The target was Topoisomerase I damage affected protein 2 from Rhodotorula.

Target sequence: MLSGSRSPPLSDNSHSPTAASAAASPKPRRDFNAELLRPYLKRLLGAPQITGAVWERDADVLGKRAEEMAGEVKRRMVDLEPAGYKYLCQVSVAERGPGVRGGGAGRAFLSAFWDPTSDVCVSEVYQNDSVVVTILAVAIRIQY

Starting minibinder sequence: DPLLDSAEVERDGDDVRVRVRIPPGFDDIESALRVLVRGRLTTQMVLKRPVADPERALKLQQYYMAPAVAVLKALQ

All structures and binding changes here were predicted by a computational model, and none was measured.

## Design 1: positions 55 and 61

The binder's first mutations were E to D at position 55 and Q to M at position 61, both in its second helix. E55 had no steady target contact, while Q61 lay against target Q90 and L136 and hydrogen-bonded to T134 and the Q90 backbone. The pair was predicted to impair binding, so the starting design remained the current lead. No reliable bound structure emerged, but methionine cannot replace glutamine's side-chain hydrogen bonds, which was a plausible cost.

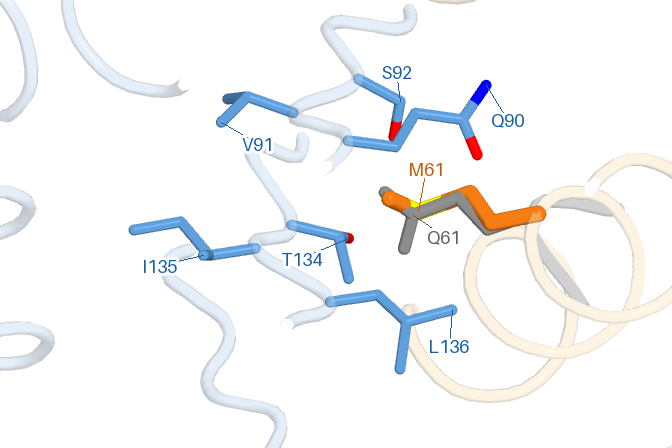
Q to M at binder position 61 near target Q90, T134 and L136, with the old side chain gray, the new one orange and target residues blue. The close-ups each come from a single predicted structure, whose polar contacts are dashed; the text follows the consensus of the predictions, so the two can differ.

## Design 2: positions 54 and 55

This design changed P to R at position 54 and E to L at position 55. Only P54 had steady contacts, with target V125, Q127 and V132. The modelled interaction got much weaker, and the binder could not be placed with confidence. A long, charged arginine may have suited that largely nonpolar patch poorly.

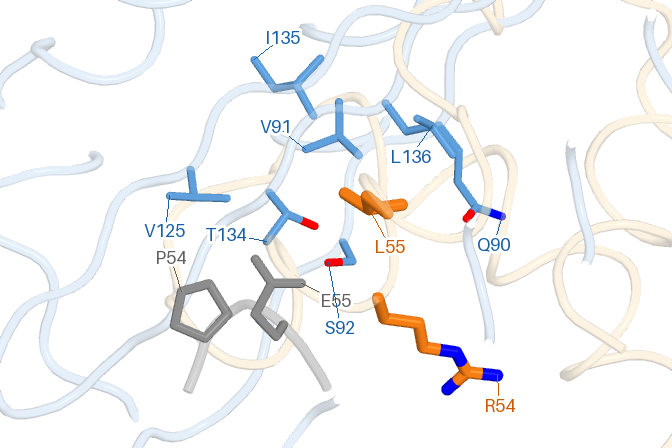
P to R at position 54 and E to L at position 55, overlaid on the earlier pose near target V125, T134 and L136.

## Design 3: positions 40 and 53

Two loop residues changed, R to L at position 40 and D to I at position 53. R40 rested against target K74 and hydrogen-bonded to it through its own backbone, while D53 only grazed target Q127. By the model, this design was far less likely to bind. Both mutations replaced a charge with a hydrophobic group, but without a dependable pose the cause stayed unclear.

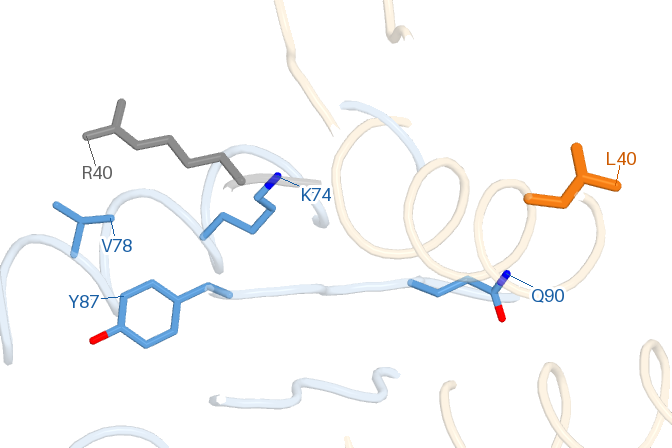
R to L at position 40, overlaid on the earlier pose near target K74, V78, Y87 and Q90.

## Design 4: positions 44 and 45

The binder's third strand received Q to D at position 44 and M to L at position 45. Q44 touched target A66 and E67. M45 lay over target Q90 and S92 and paired its backbone with V91 and V93. The mutations were expected to reduce affinity, and the bound arrangement was uncertain. Aspartate may have been repelled by target E67, though its effect could not be separated from leucine's.

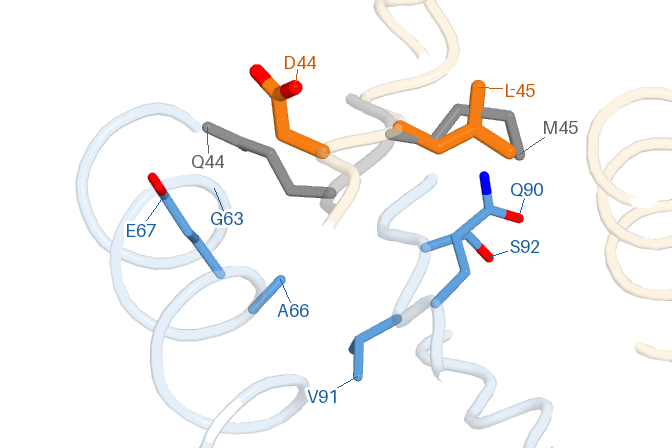
Q to D at position 44 and M to L at position 45, with target A66, E67, Q90 and S92.

## Design 5: positions 52, 63 and 64

This design combined A to P at position 52, Y to W at position 63 and Y to L at position 64. The loop backbone at A52 hydrogen-bonded to target R96 and G97. In the second helix, Y63 touched target F109 and Y64 brushed target Q90. The modelled interaction got weaker. With no trustworthy complex to inspect, the loss could not be traced to any one mutation.

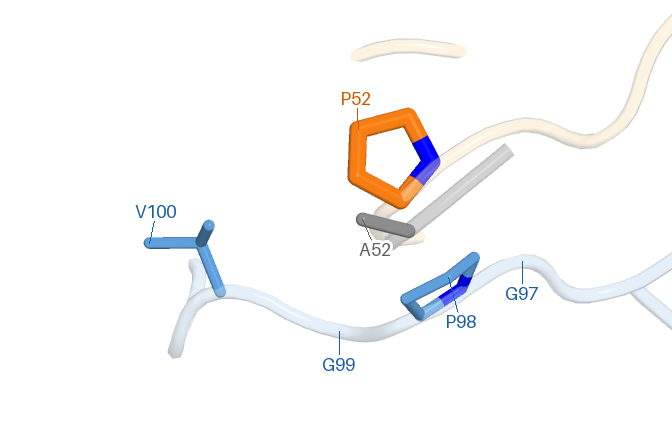
A to P at position 52, beside target G97, P98, G99 and V100.

## Design 6: positions 35 and 59

The mutations were V to A at position 35, in the first helix, and K to E at position 59, in the second. V35 had no steady target contact, and K59 only skimmed target G106. Together they were predicted to improve binding greatly, and both were carried forward in what became the current lead.

A35 made no steady contact either, but E59 hydrogen-bonded to the backbone of target A105. Binder A52 and D53 reached target R101, D53 through a salt bridge, while binder T42 and L58 lost some packing. Glutamate can accept hydrogen bonds from backbone amides, so it probably suited this glycine-rich, arginine-flanked stretch of the target better than lysine, although it was not tested alone.

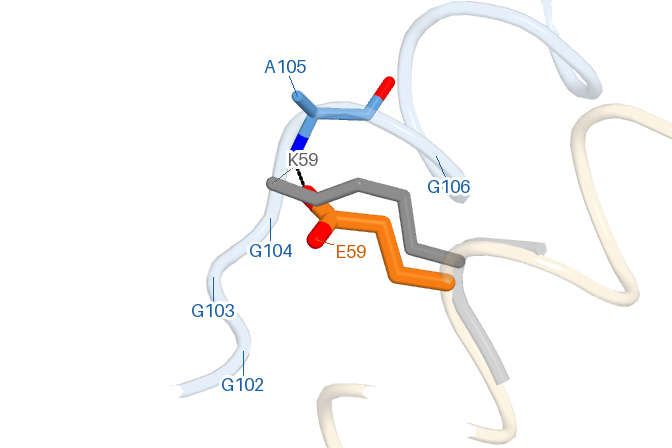
K to E at position 59, beside the target stretch from G102 to G106.

## Design 7: positions 52, 54 and 63

Next came A to P at position 52, P to A at position 54 and Y to W at position 63. In the current lead, A52 made a backbone hydrogen bond with target G97 and touched G99 and R101. P54 sat on target V125, Q127 and V132, and Y63 on target A105, G106 and F109. The modelled interaction got much stronger, and this design became the current lead with all three mutations kept.

P52 lay along target G99, V100 and R101, its backbone bonded to R96. A54 still touched target V125 and gained a backbone hydrogen bond to Q127, while W63 covered target A105 and F109. Binder T42 and Q44 also gained hydrogen bonds, to target Q90 and the G63 backbone respectively. Moving the proline may have reshaped the binder's loop to follow the target's. Because P52 and W63 had also appeared in design 5, any benefit from them seemed to depend on the accompanying mutations.

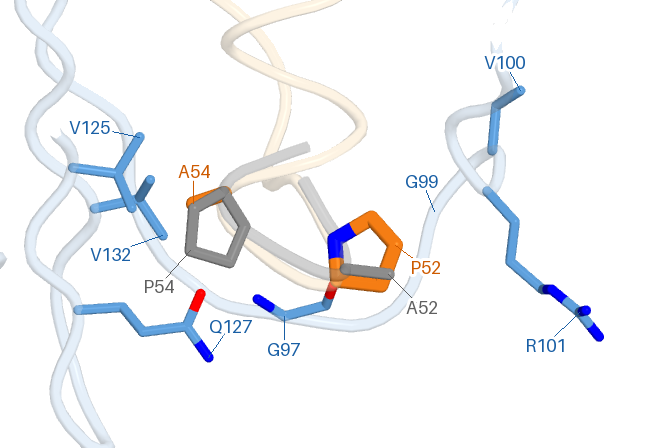
A to P at position 52 and P to A at position 54, with target G99, V100, R101, V125 and Q127.

## Design 8: positions 44, 54 and 66

This design changed Q to M at position 44 and A to E at both positions 54 and 66. Q44 touched target G63, A66 and E67. Binder A54 met target V125 and Q127, and binder A66 faced target F109, L110 and F113. Affinity was expected to fall sharply. M44 lost the hydrogen bond to target G63, while both glutamates kept their neighbors. E66 even gained hydrogen bonds to the target backbone, but burying a charge among hydrophobic residues may have cost more.

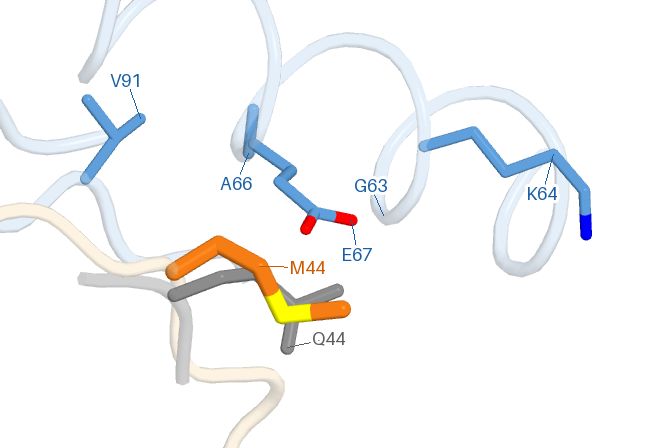
Q to M at position 44, with target G63, A66 and E67.

## Design 9: positions 44, 54 and 73

The mutations were Q to R at position 44, A to G at position 54 and K to V at position 73. Q44 hydrogen-bonded to target G63, and A54 rested on target V125. K73, late in the second helix, formed a salt bridge with target D119, bonded to the F113 backbone and touched I140. The model rated binding far less likely and gave no convincing pose. Valine cannot form that salt bridge, and glycine may have loosened the helix.

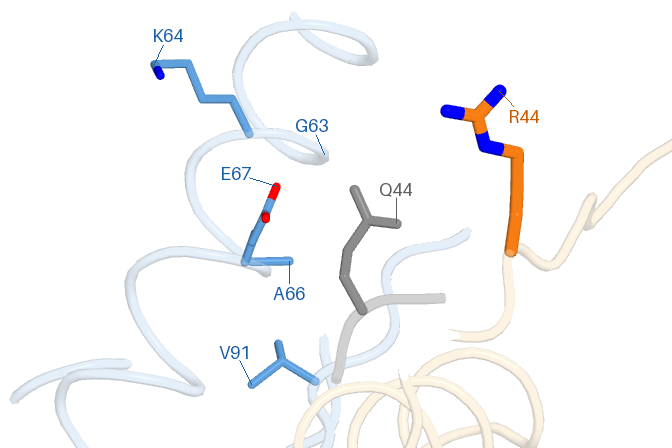
Q to R at position 44, overlaid on the earlier pose near target G63, K64, A66 and E67.

## Design 10: positions 9 and 66

This design paired V to Y at position 9, in the first strand, with A to F at position 66. V9 had no steady target contact, whereas binder A66 nestled against target F109, L110 and F113. The pair was predicted to impair binding severely. Y9 found no partner, and F66 kept the target's phenylalanines but lost L110. Binder T42 and Q44 lost hydrogen bonds too, suggesting that the bulky ring shifted the binder.

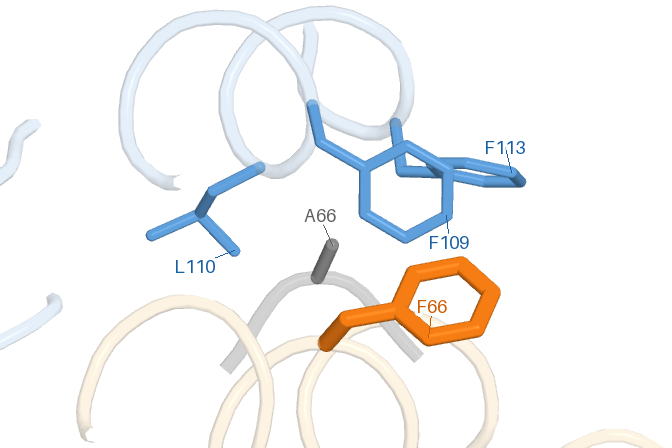
A to F at position 66, with target F109, L110 and F113.

## Design 11: positions 44 and 52

Here the mutations were Q to H at position 44 and P to Y at position 52. Q44 bonded to the target G63 backbone, and P52 followed target G99, V100 and R101. The modelled interaction weakened greatly. H44 no longer reached G63, and Y52 gained a hydrogen bond to R101 but left G99 and V100. That bond apparently did not make up for the contacts of glutamine and proline.

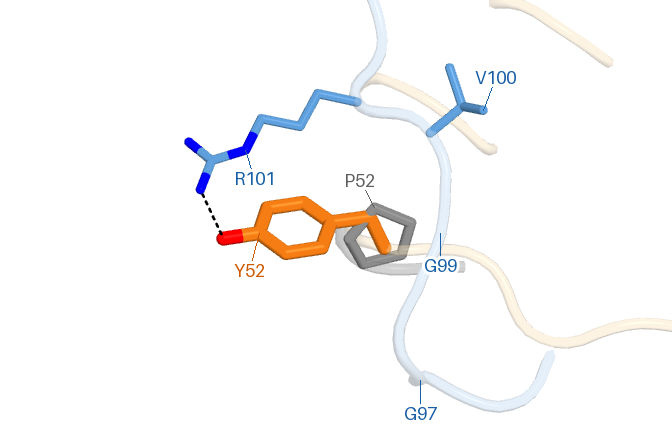
P to Y at position 52, with target G97, G99, V100 and R101.

## Design 12: positions 62 and 73

The second helix received Q to H at position 62 and K to V at position 73. Q62 touched target G106 and bonded to the R107 backbone, while K73 engaged target F113, D119 and I140. These mutations were expected to reduce affinity substantially. H62 added packing against target L110 and L136 but lost the hydrogen bond, and V73 kept only target I140. The lost polar contacts probably outweighed the gains.

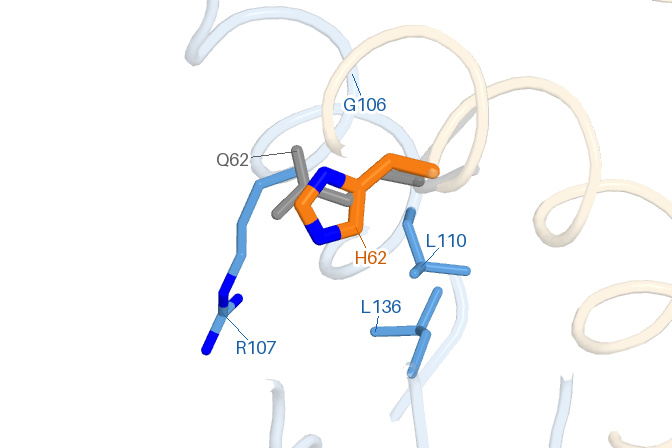
Q to H at position 62, with target G106, R107, L110 and L136.

## Design 13: positions 51, 65 and 73

This design combined V to E at position 51, M to K at position 65 and K to H at position 73. V51 touched target A94 and V132, M65 lay among target L88, L110, L136 and V138, and K73 paired with target D119. Binding became much less likely, by the model, and no pose was reliable. Putting charges into two hydrophobic sites was a probable cause, perhaps with loss of the salt bridge.

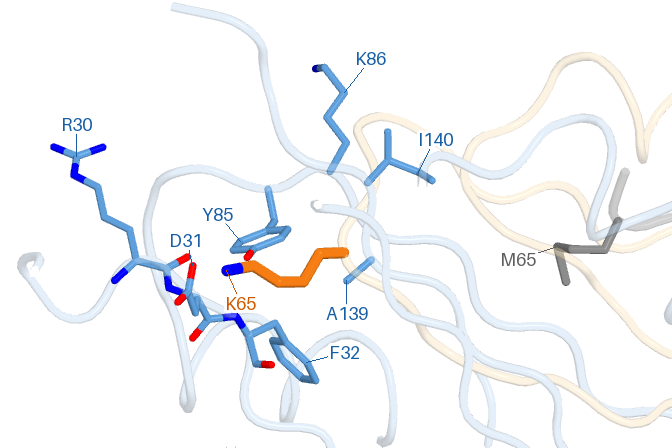
M to K at position 65, overlaid on the earlier pose, with target F32, Y85, K86 and I140.

## Design 14: positions 7, 59 and 63

The mutations were A to E at position 7, E to R at position 59 and W to Y at position 63. A7, in a loop, and W63 both touched target F109, and E59 bonded to the backbone of target G103 and A105. A large drop in affinity was predicted. E7 lost its contact, while Y63 still met F109. R59 lost the hydrogen bonds and sat near target R107, where like charges probably repelled.

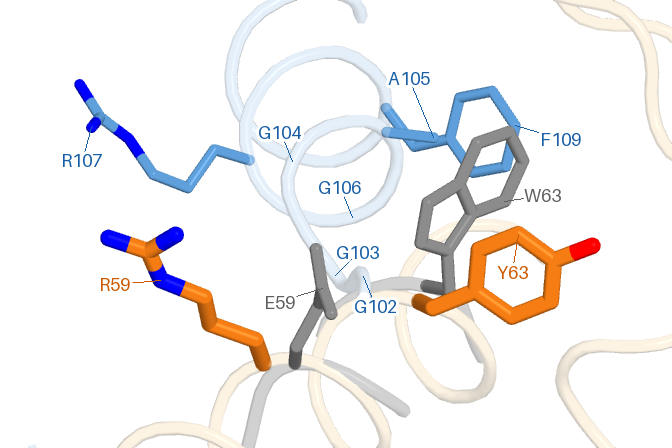
E to R at position 59 and W to Y at position 63, with target G102 through R107 and F109.

## Design 15: positions 47, 58 and 72

Three leucines changed: L to S at position 47, L to M at position 58 and L to Y at position 72. L47, just past the third strand, met target V93 and A94. In the second helix, L58 touched target S123, and L72 touched target K86, L88 and I140. The modelled interaction got far weaker. S47 kept its contacts, M58 added target T134, and Y72 lost target L88. Tyrosine may have fitted less well, but these modest differences did not fully explain the loss.

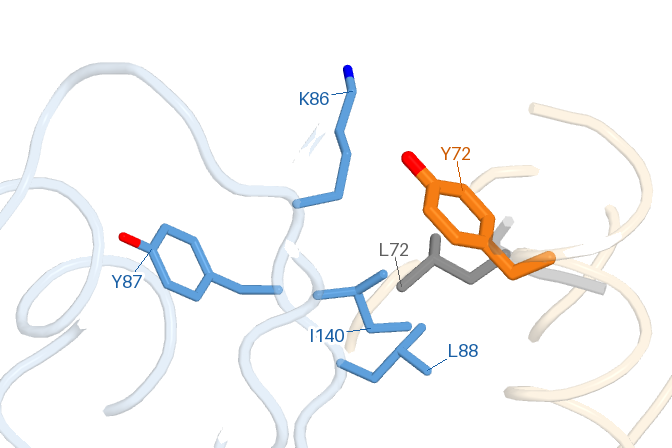
L to Y at position 72, with target K86, Y87, L88 and I140.

## Design 16: positions 9 and 73

This design changed V to P at position 9 and K to E at position 73. V9 had no steady partner on the target, and K73 held the salt bridge to target D119. The mutations were predicted to impair binding strongly. E73 found target W114 and D115 but placed a negative charge near D119. Repulsion there was a likely cause, and proline may also have disturbed the binder's first strand.

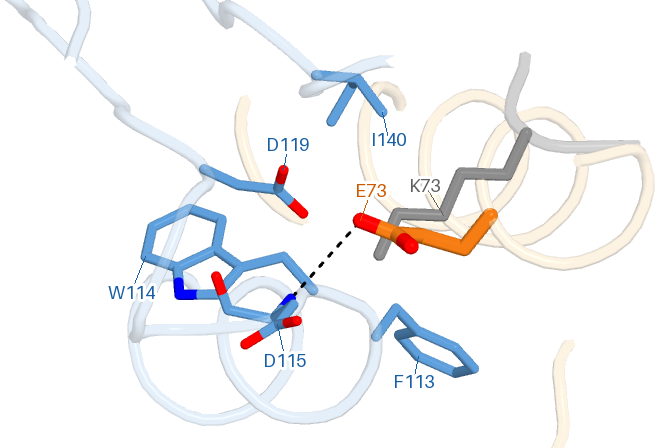
K to E at position 73, with target F113, W114, D115, D119 and I140.

## Design 17: positions 51 and 70

The mutations were V to G at position 51 and A to L at position 70. V51 rested on target A94 and V132 and paired its backbone with E95 and G97, while A70 touched target F113. The design was far less likely to bind, by the model, and its placement was uncertain. Glycine may have removed packing and slackened the loop, and leucine may have crowded F113.

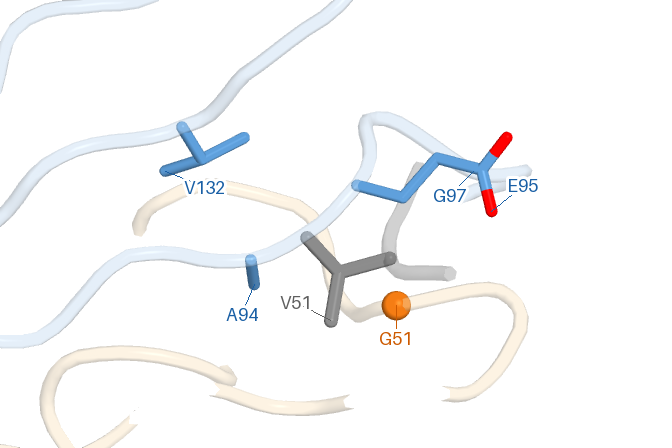
V to G at position 51, with target A94, E95, G97 and V132.

## Design 18: positions 45, 52 and 59

This design combined M to A at position 45, P to A at position 52 and E to R at position 59. M45 covered target Q90 and S92, P52 followed target G99 through R101, and E59 bonded to target G103 and A105. The set was expected to reduce affinity greatly. A45 and A52 made only backbone hydrogen bonds, and R59 had no steady contact. Lost side-chain contacts at any of the three sites could have contributed.

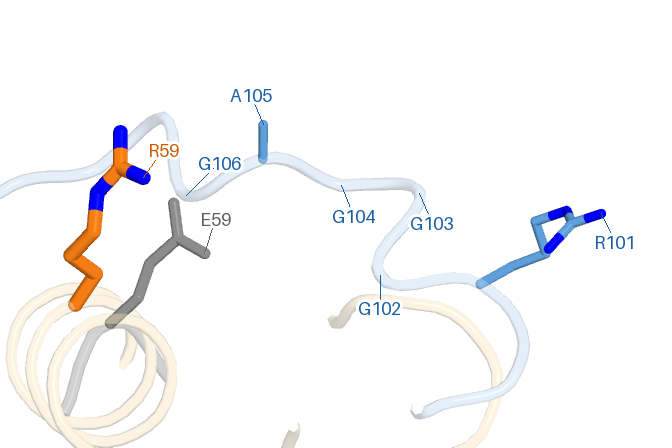
E to R at position 59, beside target R101 through G106.

## What the predictions favored

Design 7 was the best overall and was predicted to bind far better than the start. Its new residues were A35, P52, A54, E59 and W63.

Final sequence: DPLLDSAEVERDGDDVRVRVRIPPGFDDIESALRALVRGRLTTQMVLKRPVPDAERALELQQWYMAPAVAVLKALQ

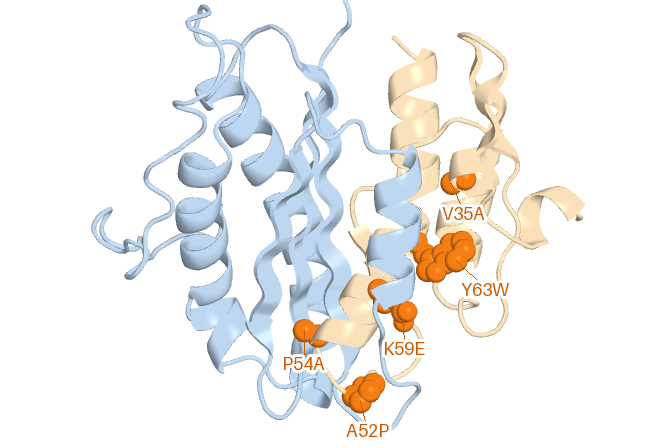
The whole final complex, with the target pale blue, the binder pale orange and side chains that differ from the start as orange spheres.

The modelled interface rested on backbone pairing between binder positions 43, 45, 47 and 51 and the target stretch from V91 to G97, with the binder's second helix lying across the target's sheet. Because mutations always came in groups, the preferences at single positions remained inferences.

The predictions favored hydrophobic side chains at binder M45, V51, M65 and L72, small alanines at 54, 66 and 70, and P52 and W63 in combination with A54 and E59. Among polar residues, they favored glutamines at 44, 61 and 62 that could hydrogen-bond to the target backbone, an acid at 59 facing the target's glycine-rich stretch, and a lysine at 73 opposite target D119. They disfavored reversing either of those charges, placing charges against the target's hydrophobic patches, adding bulk near target F113, and trimming the binder's side chains at 45 and 51.